Researcher: How does a nanobody grip a surface that combines an alanine-rich helix, an exposed strand and nearby positive charges? That is the problem at this site on 6-O-methylguanine-DNA methyltransferase, a DNA repair protein from Candida auris.

The target sequence is MNSRLFYVHVPLPLGSALVVFDTEGTADKKGTVVYVAIGEWHSLVATMKRDFHKLGVCPRAKKLAGNRARASAVADIAAFLASPTEAHRQEISHKYLFGTKLQQRVWREIEAIPPGKSVTYTQLAARVGLGPLLARVVANAVGANRLAVVVPCHRVKRSDGGDGGFRWGLQIKRLLIEREKVLLREGETEKTKVEGEKT

The starting nanobody is QVQLQESGGGLVQAGGSLRLSCAASGRTFDTLVIGWFRQAPGTEREFVAAIQWKSGVAYYADSVKGRFTISIDKAKNTVYLQMNSLKPEDTAVYYCAAIDLDGGSGEWDYWGQGTQVTVSS

This is the structural model for those sequences.
């Protein structure tokens, strides 16, 4: 048992996700989410290995038959990535292995952006205590995100209304934004139906 | 280890319906994605539909969206593919398959033996 990092493949409608878990300090080797990337699987594996090599480690694909805590954590992140509702998000434990302290402050502010809402780079700079003229510094931090969807940087846009960047490509960014709109509309329809119809 | 058994194939006229079943057995399924692939003679196997066991979220190939529905009966450990508005180009051998998200390979490692679906004009 020499490696604490393991990765899994999660098929999604958008493509593949690669998720890395860190078992350090977790009960029953359950693991905490430390990396999420979306795209083409073989490219994701190669990129993940390069990113973790900078930390001096190599996550491994691992079968852990009979480990119920780990199986539950894997199932929870897979459900969240396929259907990123607030209920699913609440089941996800994550931590930052990457980034400077400033970058991690930016990521924490991004996590506060609700689904279906967006924030400009200038507004985000103000939220982390930087002046609006430092929006480019904040944009660099946003681009350094290693936790797709968990840190919802797809909700950050340019002040002129343009999309801005996204580490995993603009097509995936747009699909994530559209998926959130669909899920919010479905949630509003179900809530209205329950409150209005079956009483 | 997961074992998969398909049933429900047959001959149907264009515009008709069929429901395929995939009975799964083995250990717990919470980390499984179970789905369907199909292969017509002389073609590569193609993805049709899949569903995450735990969340119930389904995914569909564009060629079948709106016509096919995948679902789970957890009490029977069975995945269904309801195929409506069938067309001759839907004619193929249909395979149930599974990927274990905790398996580490990233591959669809578990396969049934296939069931023939034939849609006549």
């Amino acid at each position: 048992m020499n490696s604490r990092l393991f990765y899994v493949h999660v098929p999604l409608p958008l493509g593949s996700a690669l998720v890395v878990f860190d078992t350090e300090g977790t009960a029953d080797k359950k693991g905490t989410v430390v990396y999420v990337a979306i795209g083409e699987w073989h490219s994701l594996v190669a990129t993940m290995k390069r990113d973790f090599h900078k930390l001096g480690v190599c996550p491994r694909a691992k079968k852990l038959a009979g480990n119920r805590a780990r199986a539950s954590a894997v199932a929870d992140i897979a459900a969240f990535l396929a259907s990123p509702t607030e209920a699913h998000r609440q089941e996800i434990s994550h931590k930052y292995l990457f980034g400077t302290k400033l970058q991690q402050r930016v990521w924490r502010e991004i996590e506060a952006i609700p689904p279906g809402k967006s924030v400009t780079y200038t507004q985000l700079a103000a939220r982390v205590g930087l002046g609006p003229l430092l929006a480019r510094v904040v944009a660099n931090a946003v681009g350094a995100n290693r936790l797709a969807v968990v840190v919802p940087c797809h909700r950050v846009k340019r002040s002129d209304g343009g999309d801005g960047g996204f580490r995993w490509g603009l097509q995936i960014k747009r699909l994530l934004i559209e998926r959130e709109k669909v899920l919010l509309r479905e949630g509003e329809t179900e809530k209205t139906k329950v409150e209005g119809e079956k009483t | 280890q997961v074992q998969l058994q398909e049933s429900g194939g047959g001959l149907v006229q264009a515009g008709g319906s069929l429901r395929l079943s995939c009975a799964a057995s083995g250990r717990t399924f919470d980390t499984l994605v179970i789905g369907w692939f199909r292969q017509a003679p002389g073609t590569e196997r193609e993805f049709v539909a899949a569903i995450q066991w735990k969340s119930g979220v389904a995914y569909y190939a564009d060629s079948v969206k709106g016509r096919f529905t995948i679902s789970i009966d957890k009490a029977k450990n069975t995945v269904y593919l309801q195929m409506n508005s069938l067309k001759p180009e839907d004619t193929a051998v249909y395979y149930c398959a599974a990927i274990d998200l905790d398996g580490g390979s990233g591959e669809w490692d578990y396969w049934g033996q296939g069931t023939q679906v034939t849609v006549s004009s």

Modeller: Every structure and effect here is computed from a prediction of the interface, not measured. Numbering is sequential along each chain, with no antibody scheme. Each trial is compared with the working design, the best so far.

Researcher: The first trial is L101I in the binder's CDR3, where leucine rests against target P11. Does it compromise recognition?

Modeller: Yes, predicted recognition suffers, and no reliable pose emerges. Isoleucine is equally hydrophobic, but branches closer to the backbone, which may fit poorly here.

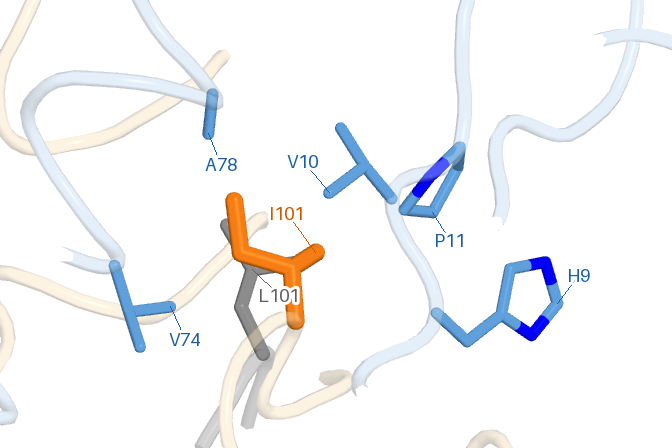
L101I laid onto the earlier pose near target H9, V10, P11, V74 and A78, with the old side chain gray, the new one orange and target residues blue. Dashes in these pictures mark polar contacts in a single prediction; only those that persist from model to model count as bonds in the text.

Researcher: Binder Y59, in CDR2, hydrogen-bonds to the backbone of target P11 and lies against L12 and P13. Does Y59F make the binder stick better?

Modeller: No, predicted binding is worse, and the placement becomes uncertain. Phenylalanine keeps the ring but lacks the hydroxyl, so that hydrogen bond probably matters.

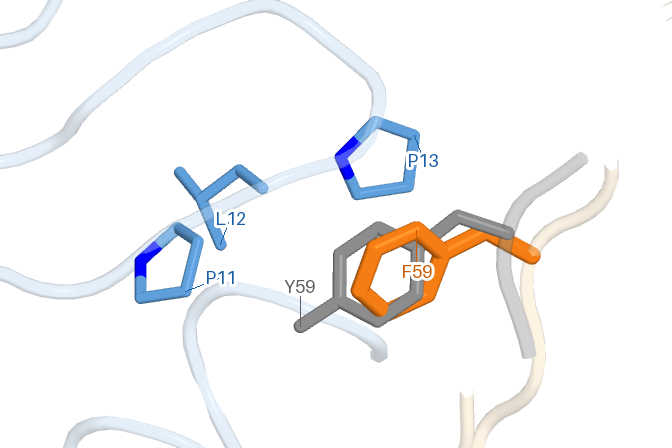
Y59F beside target P11, L12 and P13.

Researcher: Binder L101 contacts target P11, while G104, also in CDR3, grazes A61 and K62. Should L101W with G104S bind worse than the working design?

Modeller: Yes, it is expected to bind worse, with no dependable pose. Tryptophan may be too bulky, or serine may restrict a loop that glycine keeps flexible.

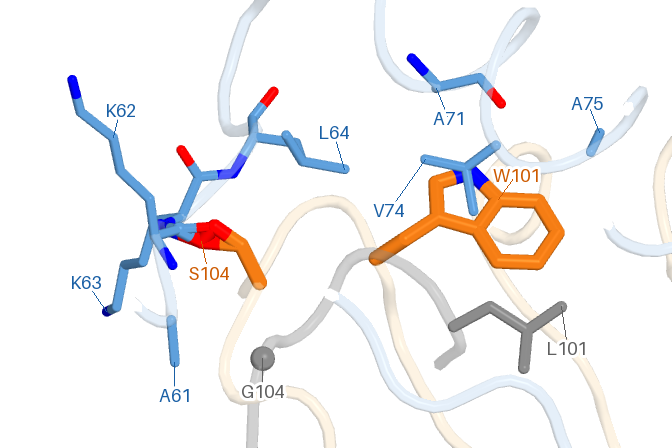
L101W and G104S with target A61, K62, K63, L64, A71, V74 and A75.

Researcher: Y59V replaces the tyrosine lying along target P11 to P13. Is that a tighter or a looser binder?

Modeller: Looser, by prediction, and its position is unresolved. Valine offers neither the hydroxyl nor the ring's reach, so it probably gives up both bonding and packing.

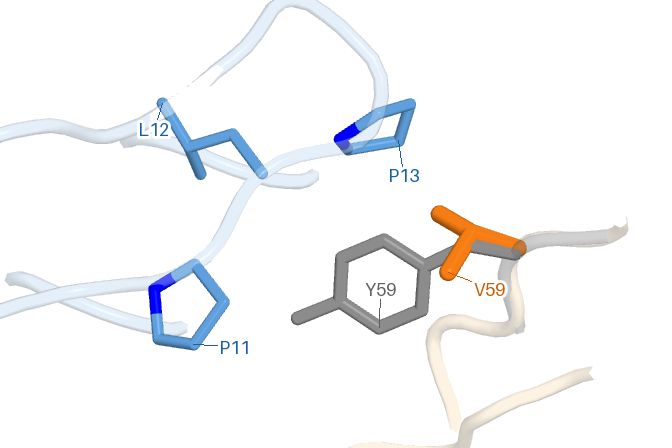
Y59V laid onto the earlier pose beside target P11, L12 and P13.

Researcher: Binder S55, in CDR2, sits against target A79, and L101 against P11. Would S55N with L101I disrupt binding?

Modeller: Yes, modelled binding is disrupted, without a trustworthy pose. L101I was already unfavorable alone, so this says little about asparagine.

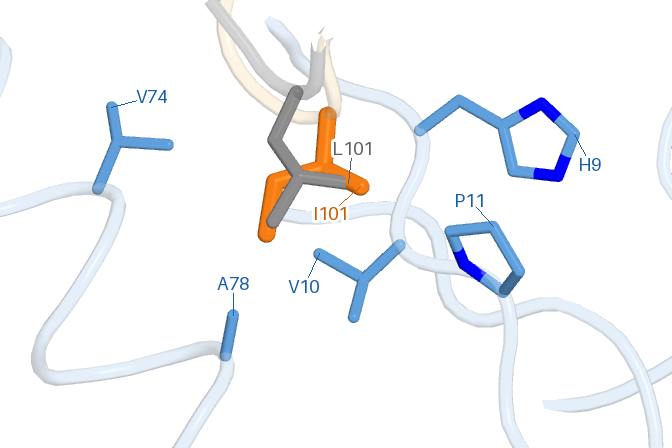
L101I laid onto the earlier pose near target H9, V10, P11, V74 and A78.

Researcher: Binder V33, in CDR1, only brushes target P11. Does V33P damage the interface?

Modeller: Yes, predicted binding suffers, and the binder finds no clear placement. So light a contact hardly explains that. Proline removes a backbone NH and restricts the chain, which might distort the nanobody itself.

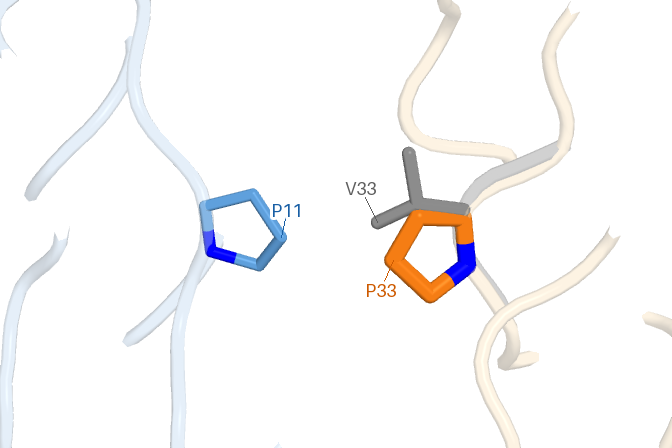
V33P laid onto the earlier pose beside target P11.

Researcher: Binder K54, in CDR2, touches target A75 and forms a salt bridge with D76, while Y59 bonds to P11. Does K54F with Y59W compromise recognition?

Modeller: Yes, recognition is predicted to decline, and the pose is uncertain. The pair removes both a charge and the tyrosine hydroxyl, and either loss could be responsible.

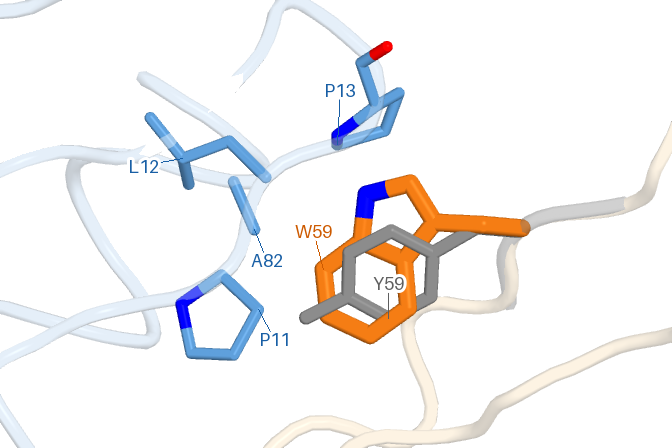
Y59W laid onto the earlier pose near target P11, L12, P13 and A82.

Researcher: Binder I99, in CDR3, leans on target P11. Does I99E make the binder stick better?

Modeller: Yes, predicted binding improves. E99 hydrogen-bonds to target H9. Elsewhere, binder K54 gains a hydrogen bond to S72, and G106 loses its backbone bond to H9. A polar side chain probably suits this spot because it can engage the histidine. I99E joins the working design.

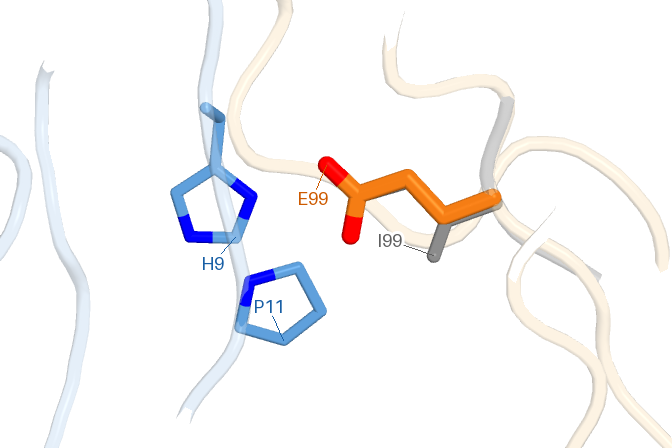
I99E beside target H9 and P11.

Researcher: Binder Q52, in CDR2, touches target A78 and bonds to the backbone of A78 and A79. In CDR3, E99 bonds to H9, and D102 pairs with R70. Should Q52F, E99H and D102E together bind worse?

Modeller: No, they are expected to bind far better. F52 nestles against target V10, A78 and A82. H99 bonds to both the side chain and backbone of H9, and lies against H9 and P11. E102 keeps the R70 salt bridge and reaches K63 and V74. Binder D100 also pairs with K63, and L101 gains contact with V10 and A78.

Filling the hydrophobic patch between strand and helix plausibly outweighs the lost glutamine bonds, but no single replacement can take the credit. All three are carried forward.

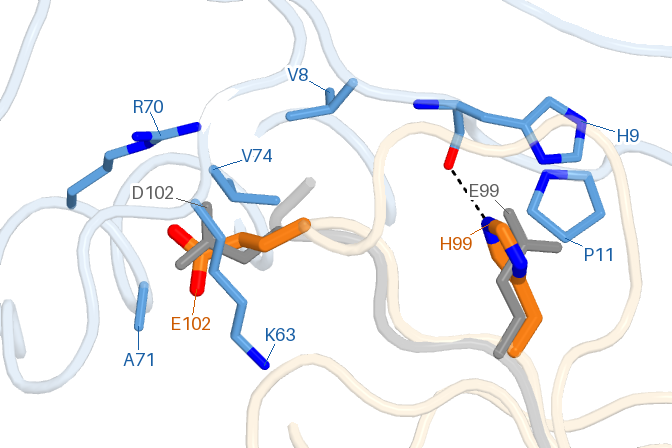
D102E and E99H with target V8, H9, P11, K63, R70, A71 and V74.

Researcher: Binder K54 now bonds to target S72 and touches A75. V57, in CDR2, covers A79, A82 and S83, and D100, in CDR3, pairs with K63. Is the K54L, V57Y, D100S variant tighter or looser?

Modeller: Much looser, in the prediction. L54 meets target A71 and S72 without the hydrogen bond, Y57 keeps only A82 and S83, and S100 makes no stable contact. Binder E102 also leaves V74. Losing the polar links is a plausible cause, though the effects cannot be separated.

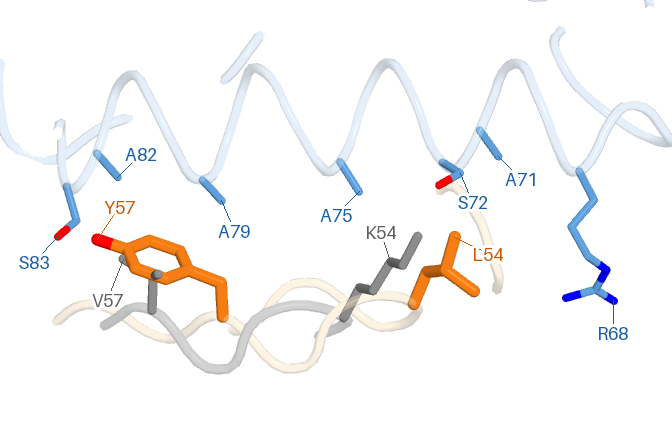
V57Y and K54L with target R68, A71, S72, A75, A79, A82 and S83.

Researcher: Binder L101 now rests on target V10, V74 and A78, and G104 skims Y7, W41 and A61. Would L101M with G104R disrupt binding?

Modeller: No, modelled binding is enhanced. M101 keeps those contacts, adds target H9, and makes a backbone-to-backbone hydrogen bond with it. R104 only grazes A61. Binder E102 gains a salt bridge with K63, while K54 trades its S72 bond for simple contact and V57 leaves A82 and S83. Unbranched methionine may let the loop settle closer to the strand. Both replacements enter the working design.

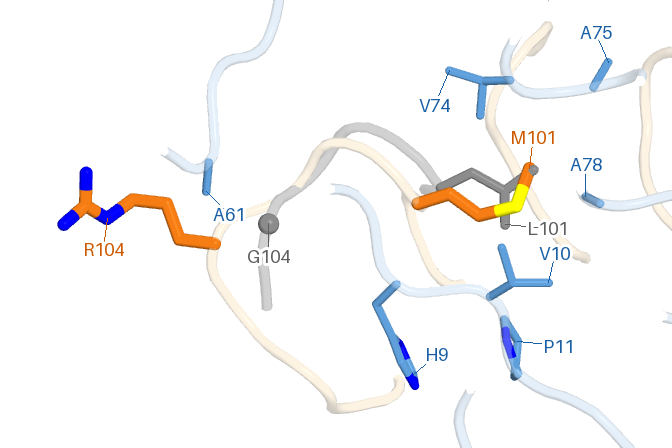
L101M and G104R with target H9, V10, P11, A61, V74, A75 and A78.

Researcher: Binder Y59 holds target P11 to P13, M101 sits between strand and helix, and S105, in CDR3, brushes H9 and W41. Do Y59S, M101R and S105D damage the interface?

Modeller: Yes, predicted binding suffers greatly, with no credible pose. Serine is probably too short to stand in for tyrosine, and arginine would bring charge into a hydrophobic patch. The share of each replacement is unknown.

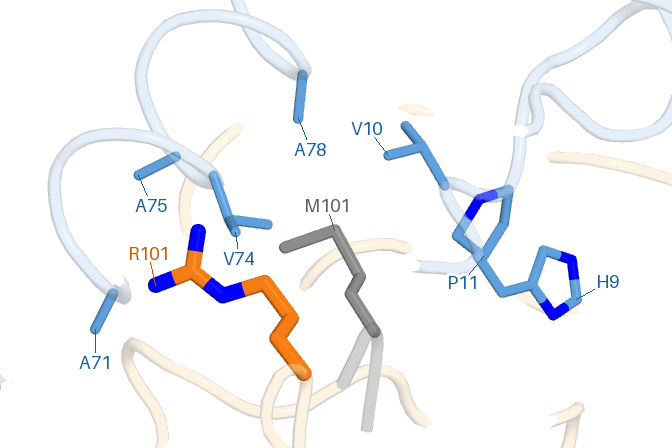
M101R with target H9, V10, P11, A71, V74, A75 and A78.

Researcher: Binder M101 bonds to the backbone of target H9 and contacts H9, V10, V74 and A78. Does M101L alone compromise recognition?

Modeller: Yes, predicted recognition falls sharply. Leucine still touches target V10, V74 and A78, but loses H9, and binder H99 loses a hydrogen bond to H9 too. Binder K54 and V57 regain their earlier contacts, while T31 leaves V74. Since R104 stays, this isolates methionine's value, which seems to lie in seating the loop against the strand.

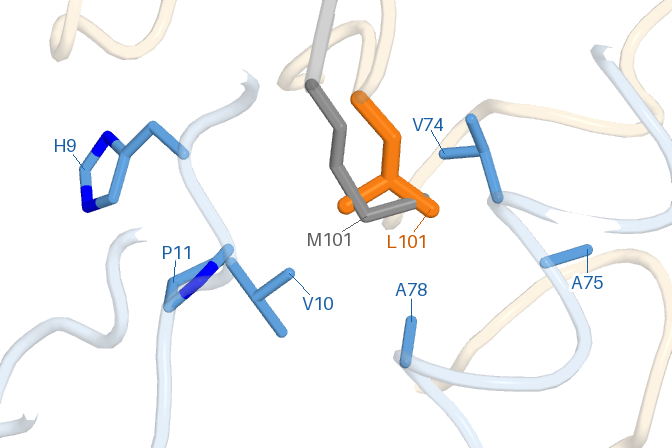
M101L with target H9, V10, P11, V74, A75 and A78.

Researcher: Binder H99 and M101 both bond to target H9, while E107, in CDR3, has no lasting contact. Do H99L, M101L and E107G make the binder stick better?

Modeller: No, predicted binding is far worse, and the pose is unreliable. M101L was costly alone, and leucine at 99 has no side-chain group for hydrogen bonding. The effect of E107G remains unknown.

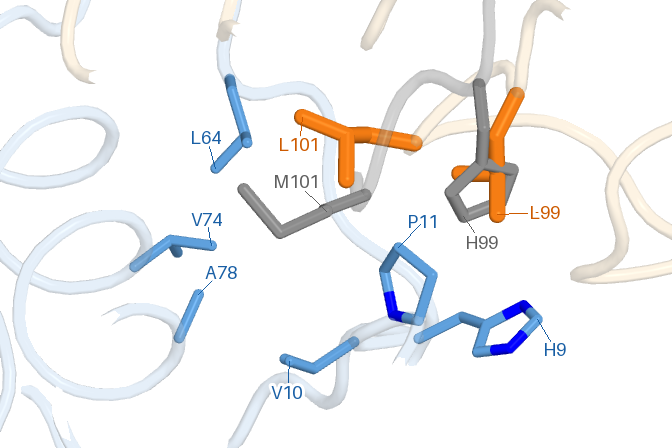
M101L and H99L with target H9, V10, P11, L64, V74 and A78.

Researcher: Binder F52 lies against target V10, A78 and A82, and G106, in CDR3, grazes H9 and W41. Should F52Y with G106R bind worse?

Modeller: Yes, it is expected to bind far worse, with no convincing placement. The added hydroxyl may lack room or a partner, or arginine may crowd the loop.

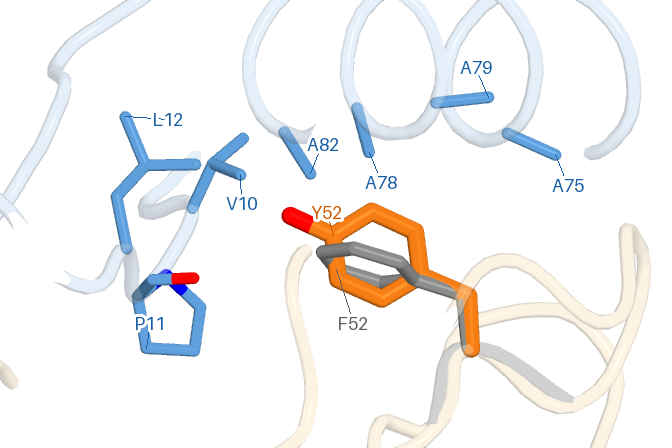
F52Y laid onto the earlier pose near target V10, P11, L12, A75, A78, A79 and A82.

Researcher: Binder V33 now rests on target P11, and E102 forms salt bridges with K63 and R70. Is V33L with E102D tighter or looser?

Modeller: Much looser, by prediction, and the pose is in doubt. Aspartate paired with R70 in the starting design, but may be too short to serve both charges. Leucine could equally crowd P11.

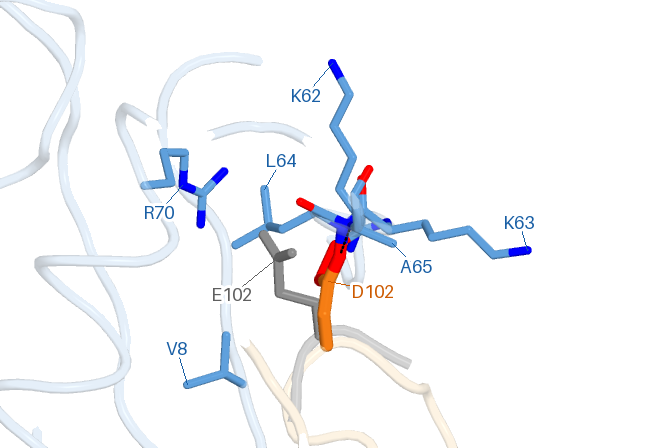
E102D with target V8, K62, K63, L64, A65 and R70.

Researcher: E102R replaces that same glutamate between target K63 and R70. Would it disrupt binding?

Modeller: Yes, modelled binding is severely disrupted. The binder takes a different pose, with R102 merely brushing target S83 and L183. Repulsion from K63 and R70 is the likely reason.

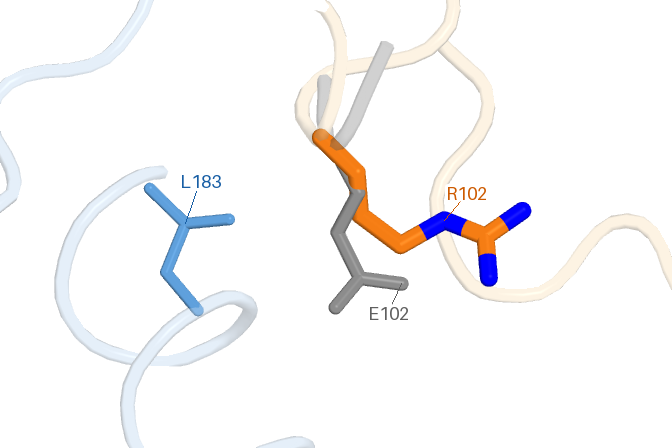
E102R near target L183, with the old binder laid onto the new pose.

Researcher: Which design is best overall?

Modeller: The one carrying Q52F, I99H, L101M, D102E and G104R. It has a confident modelled interface and is predicted to bind far better than the start.

Its sequence is QVQLQESGGGLVQAGGSLRLSCAASGRTFDTLVIGWFRQAPGTEREFVAAIFWKSGVAYYADSVKGRFTISIDKAKNTVYLQMNSLKPEDTAVYYCAAHDMEGRSGEWDYWGQGTQVTVSS

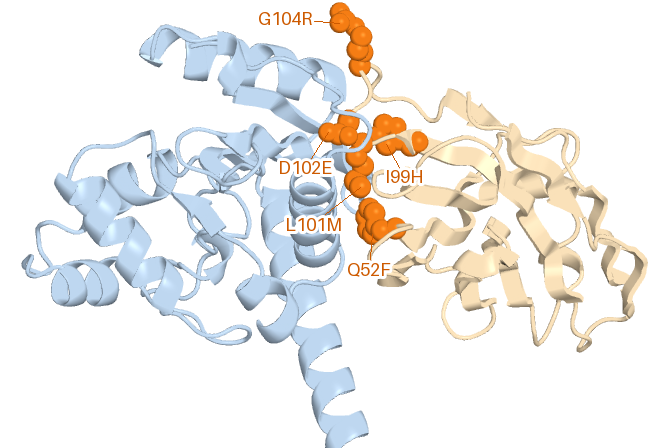
The final complex, with the target pale blue, the binder pale orange and side chains that differ from the start as orange spheres.

Researcher: What does this target want from a binder?

Modeller: The predictions favor a binder that hydrogen-bonds to the strand while covering the neighboring hydrophobic surface. The clearest preferences are tyrosine at binder 59 for the backbone of target P11, flexible methionine at 101 among H9, V10, V74 and A78, and a hydrogen-bonding side chain at 99 for H9, histidine in the best design.

They also favor acids at binder 100 and 102 facing target K63 and R70, and phenylalanine at 52, although the support for D100 and F52 comes from combined replacements. Binder T31, K54 and V57 line the helix, and V33 and W108 touch P11. Framework K65 sits near the like charge of target R179, an untested concern.

The predictions argue against removing the hydroxyl at 59, branched side chains at 101, proline at 33 and positive charge at 102.